Redesigning a nanobody against a DUF4440 domain-containing protein

One aspartate, set in a loop of the target, stands out at this site: four separate side chains of the starting binder reach for it. The target is a DUF4440 domain-containing protein from Pseudomonadota, and the binder is a nanobody. Both the structures and the verdicts on binding here are computed, not measured.

Target sequence: MSDVSFEAVTREIRRRSDNFASFFRAGDAAGLVADYYVDEPQMSAPDMPLLTSRAAITGLFEELMKGFSACDLTQHDVRVSGERAYELGIAIVTPKDASAPKVDCRYVIVWRKAADGWRVELDFFAFGKLI

Starting binder sequence: EVQLQESGGGLVQAGGSLRLSCAASGRLLSLYAYGWFRQAPGKEREFVAEIIWLMSKTYYADSVKGRFTISRDNAKNTVYLQMNSLKPEDTAVYYCAAKKFWSKEYDYWGQGTQVTVSS

Residues are numbered sequentially along each chain. The aspartate is target D47. Binder S30 and W53 hydrogen-bond to its backbone, N74 hydrogen-bonds to it, and R72 forms a salt bridge with it. Nearby lie a target helix carrying L60, E63, L64 and K66, then F68 just past its end, and the strand residues F125 and F127. Each candidate below is compared with the parent, meaning the best design so far.

1. How does the W53->F/F101->M candidate compare with the parent in affinity for the target? In the parent, W53 (CDR2) packs on target D47 and hydrogen-bonds to its backbone, while F101 (CDR3) packs on target F68 and F127. The candidate falls short of the parent in predicted affinity, so the parent stands. F53 has only a faint contact with D47, and M101 keeps F127 but loses F68. Phenylalanine cannot make tryptophan's side-chain hydrogen bond, which may contribute, but the two edits are not separated.

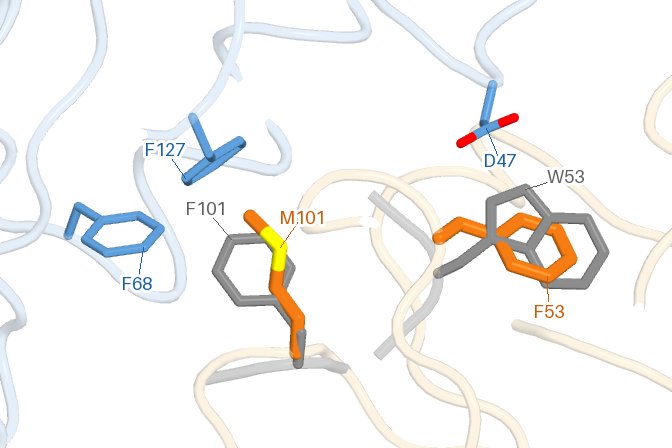
W53->F and F101->M beside target D47, F68 and F127, with old side chains gray, new ones orange and target residues blue. These views use one predicted model apiece and draw its polar contacts as dashes; a bond that most other predictions lack is treated as absent in the text.

2. What does L54->Q/W102->P do to the binder's affinity for the target? L54 (CDR2) packs on target F127; W102 (CDR3) covers E63, L64, G67 and F68. The pair is predicted to lower affinity by a wide margin, and the parent is kept. The model settles on no reliable placement for the variant, so there are no new contacts to read. A polar side chain at 54 and the loss of a large aromatic at 102 could each hurt; their shares are unknown.

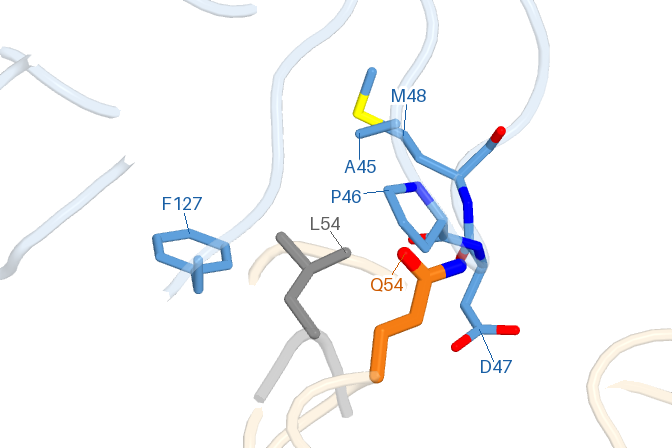
L54->Q laid onto the parent's pose, near target A45, P46, D47, M48 and F127.

3. How does L28->F/K100->Y stack up against the parent on binding? L28 (CDR1) packs on target E63, and K100 (CDR3) forms a salt bridge with that same glutamate. The candidate is predicted to be ahead, and both edits carry forward into a new parent. F28 now packs on G59, L60 and E63, while Y100 packs on E63 and hydrogen-bonds to E63 and K66. A plausible reading is that broader aromatic contact more than repays the lost salt bridge, though the gain belongs to the pair.

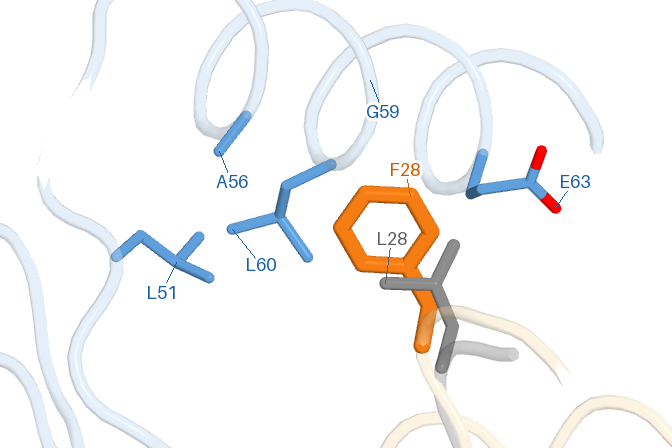
L28->F near target L51, A56, G59, L60 and E63.

4. Is there any binding benefit from F101->S? F101 packs on target F68 and F127, two aromatic rings. None is predicted; the edit is a large liability, and the parent is unchanged. No dependable pose emerges for S101. Since this edit stands alone, the loss is its own, probably because a small polar side chain cannot fill the space of a ring between other rings.

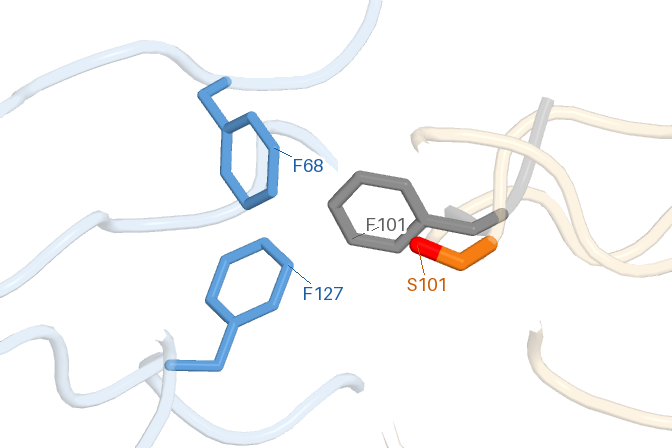
F101->S near target F68 and F127.

5. Set beside the parent, how does the S30->R/F101->G candidate fare in affinity? S30 (CDR1) hydrogen-bonds to the backbone of target D47 and packs on M48; F101 holds its place on F68 and F127. The candidate falls far short in the prediction, and the parent stays. Its pose is too uncertain to show what R30 does. Glycine has no side chain to replace the phenylalanine, which may account for much of the loss, but R30 cannot be cleared or blamed.

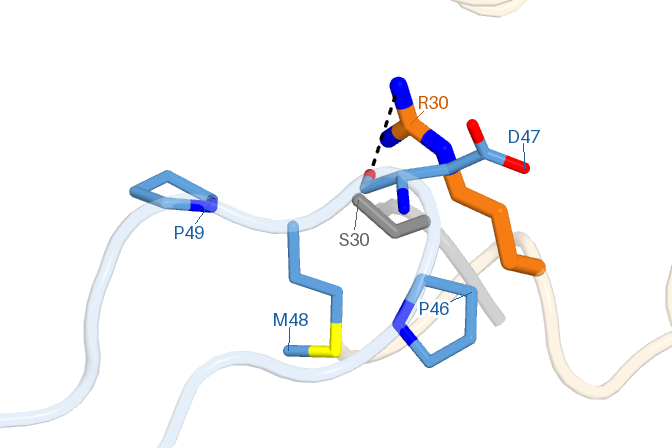
S30->R near target P46, D47, M48 and P49.

6. What does W102->R do to affinity? In the parent, W102 packs on target E63, L64, G67 and F68. It is predicted to lower affinity greatly, and the edit is dropped. The modelled complex gives no trustworthy position for R102. This is a single edit, so the cost is plainly tied to position 102; the likely reason is that a charged, flexible chain is a poor substitute for a broad aromatic surface over L64 and F68.

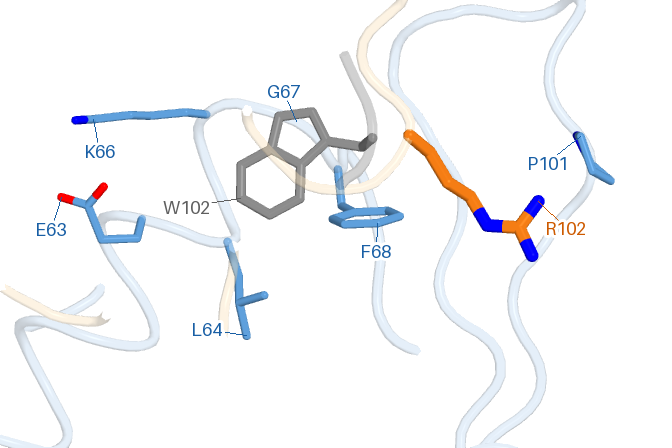
W102->R laid onto the parent's pose, near target E63, L64, K66, G67, F68 and P101.

7. Where does L54->I/F101->L stand against the parent on binding? L54 packs on target F127, and F101 on F68 and F127. Far behind, by prediction, so neither edit is kept. No firm pose is available. Both replacements are greasy, so hydrophobicity alone does not seem to be enough here; shape may matter too, but the contacts cannot say at which position.

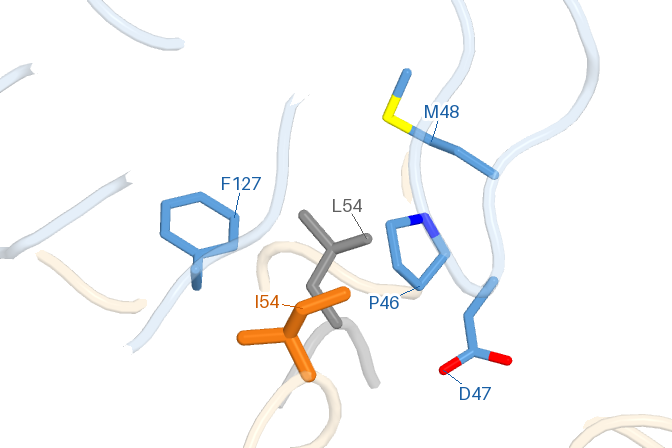
L54->I near target P46, D47, M48 and F127.

8. Does Y100->R bring any binding benefit? Y100 packs on target E63 and hydrogen-bonds to E63 and K66. No: it is a predicted liability, a plain one rather than a drastic one, and Y100 remains. R100 does gain a salt bridge with E63, but it also sits close to K66, which carries the same positive charge. That repulsion, together with the loss of the tyrosine's contacts, probably outweighs the new attraction.

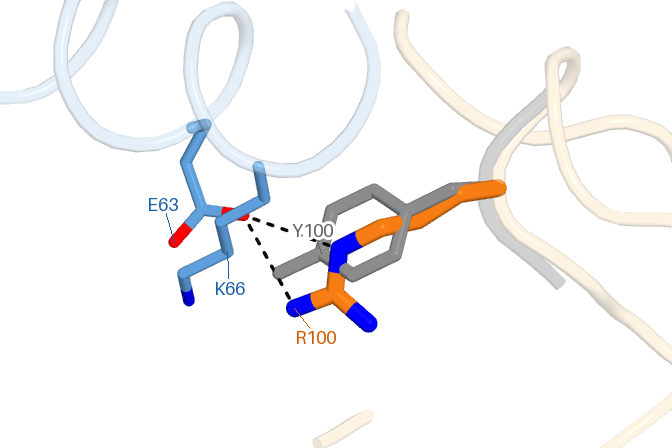
Y100->R near target E63 and K66.

9. How would the L31->F candidate compare with the parent in affinity? L31 (CDR1) packs on target L60 and E63. It falls well short in the prediction, and L31 stays. Yet F31 touches more of the target: M48, L60, L64 and F127. The costs appear next door, where S30 loses its packing on M48, W53 its hydrogen bond to the D47 backbone, and W102 its packing on E63. The larger ring may crowd its neighbors out of place.

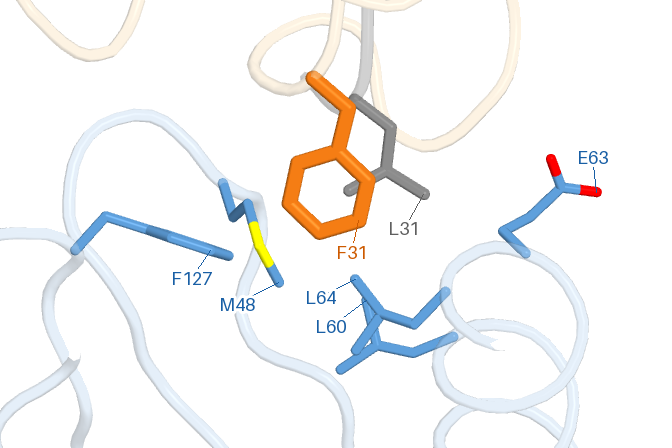
L31->F near target M48, L60, E63, L64 and F127.

10. What does L54->M do to the binder's affinity? L54 packs on target F127 alone. The edit is predicted to raise affinity, and M54 joins the parent. M54 packs on M48, F125 and F127. Methionine is longer and more flexible than leucine while still nonpolar, which probably lets it cover more of this greasy patch.

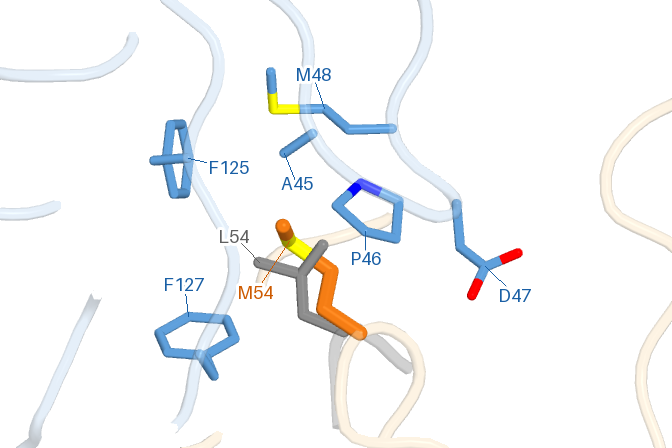
L54->M near target A45, P46, D47, M48, F125 and F127.

11. How does S30->N/L31->E measure up to the parent on binding? S30 hydrogen-bonds to the D47 backbone and packs on M48; L31 packs on L60 and E63. Far behind, according to the prediction, and the parent is unchanged. The variant has no pose worth interpreting. E31 would bring a negative charge to a spot beside target E63, a likely source of repulsion, but N30 changed at the same time.

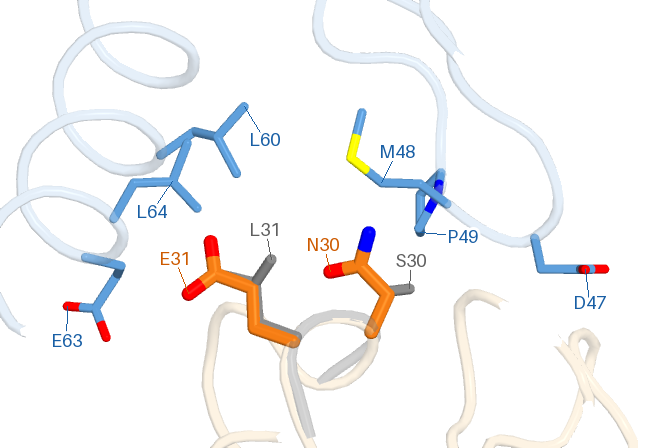
S30->N and L31->E laid onto the parent's pose, near target D47, M48, P49, L60, E63 and L64.

12. Any binding benefit from L31->I/Y100->P? L31 packs on L60 and E63, and Y100 in the current parent packs on E63 and hydrogen-bonds to it. None; the pair is a heavy predicted liability and is discarded. I31 keeps only slight contact with L60 and E63, P100 makes no lasting contact, and N74 loses its hydrogen bond to D47. Proline has neither the ring nor the hydroxyl of tyrosine, which fits the loss at 100, though the total cannot be divided.

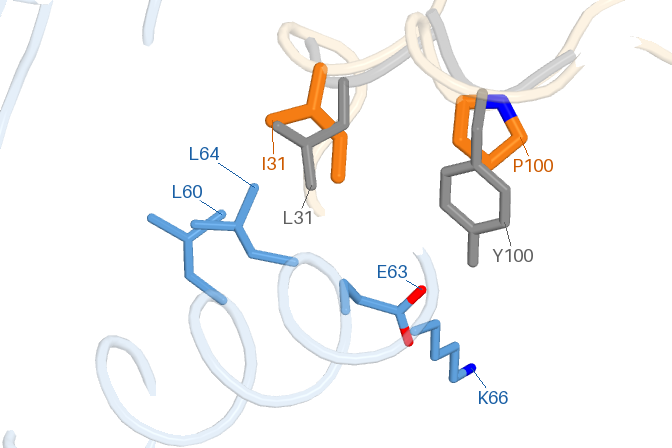
L31->I and Y100->P near target L60, E63, L64 and K66.

13. How does the S30->Y/A33->S candidate compare with the parent in affinity? S30 hydrogen-bonds to the D47 backbone and packs on M48, while A33 (CDR1) has no steady contact with the target. The candidate outperforms the parent in the prediction, and both edits carry forward. Y30 packs on M48 and P49, giving up the hydrogen bond; F28 loses L60; S33 still touches nothing steadily. The larger aromatic surface at 30 is the likelier source of the gain, but S33 was not tested apart.

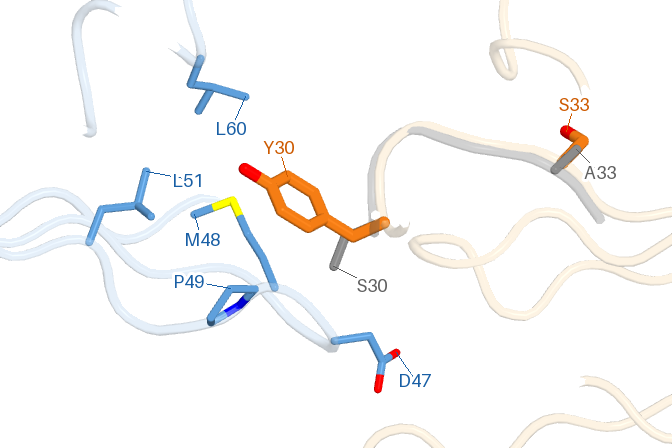
S30->Y and A33->S near target D47, M48, P49, L51 and L60.

14. What do L31->R and F101->I together do to affinity? L31 packs on L60 and E63; F101 packs on F68 and F127. They are predicted to lower it severely, so the parent keeps both residues. With no reliable pose, the contacts explain nothing directly. Arginine could in principle attract E63, but any such help does not rescue the pair, and isoleucine lacks the aromatic ring lost from 101.

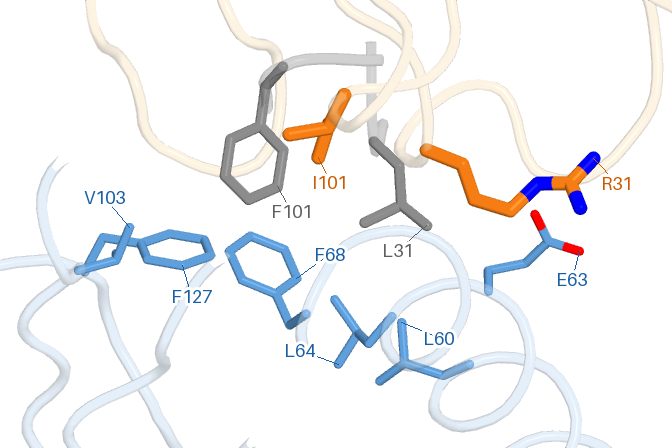
L31->R and F101->I near target L60, E63, L64, F68, V103 and F127.

15. How does L31->K/W102->K stack up against the parent on binding? L31 packs on L60 and E63, and W102 in this parent on L64, G67 and F68. Far behind in the prediction; neither lysine is adopted. The pose is again unresolved. Replacing two nonpolar side chains with charged ones probably strips away packing on the helix, although the share of each is unknown.

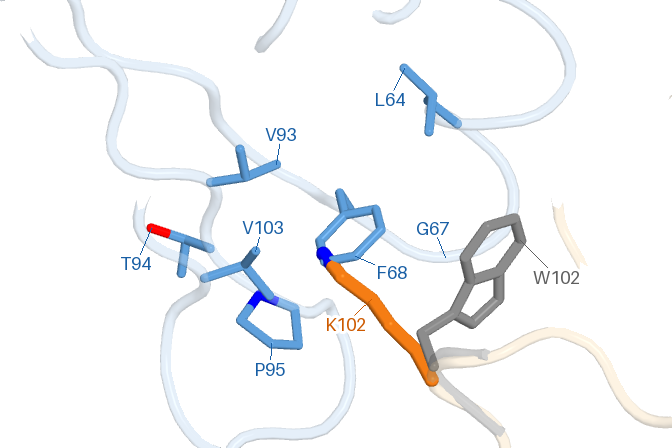
W102->K laid onto the parent's pose, near target L64, G67, F68, V93, T94, P95 and V103.

The best design is therefore the parent left standing, which carries L28->F, S30->Y, A33->S, L54->M and K100->Y. It is predicted to bind far better than the starting binder.

Final binder sequence: EVQLQESGGGLVQAGGSLRLSCAASGRFLYLYSYGWFRQAPGKEREFVAEIIWMMSKTYYADSVKGRFTISRDNAKNTVYLQMNSLKPEDTAVYYCAAKYFWSKEYDYWGQGTQVTVSS

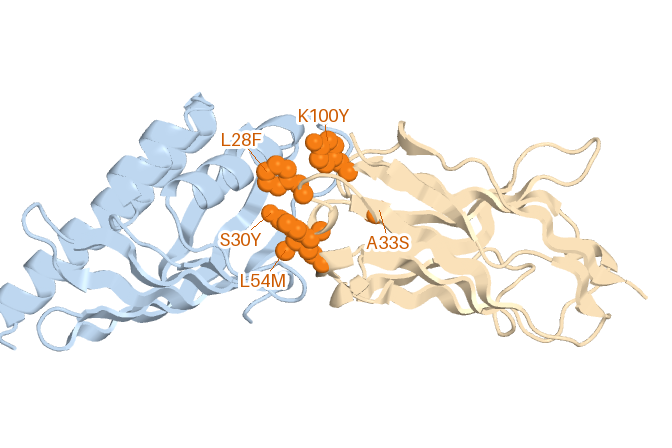
The whole final complex, target pale blue and binder pale orange, with side chains that differ from the start as orange spheres.

What does this target want from a binder? The predictions favor broad nonpolar and aromatic contact around a few well-placed polar ones. At binder position 101, keep phenylalanine against target F68 and F127: serine alone fails badly, and every other replacement appears in a losing pair. At 102, keep tryptophan over L64, G67 and F68; arginine alone is very costly. At 54, a long, flexible nonpolar side chain suits M48, F125 and F127, and methionine beats leucine. At 31, keep leucine on L60 and E63, since even phenylalanine, with more contacts, does much worse.

At 100, tyrosine serves E63 better than arginine, whose charge also meets K66. Aromatics at 28 and 30 look favorable, but each arrived with a partner edit. Around D47, the final design retains W53, R72 and N74; only W53 was varied, and only within a pair, so keeping them is the cautious choice. Avoid trading the central packing residues for small, polar or charged ones, and do not count on a new salt bridge to repay lost packing.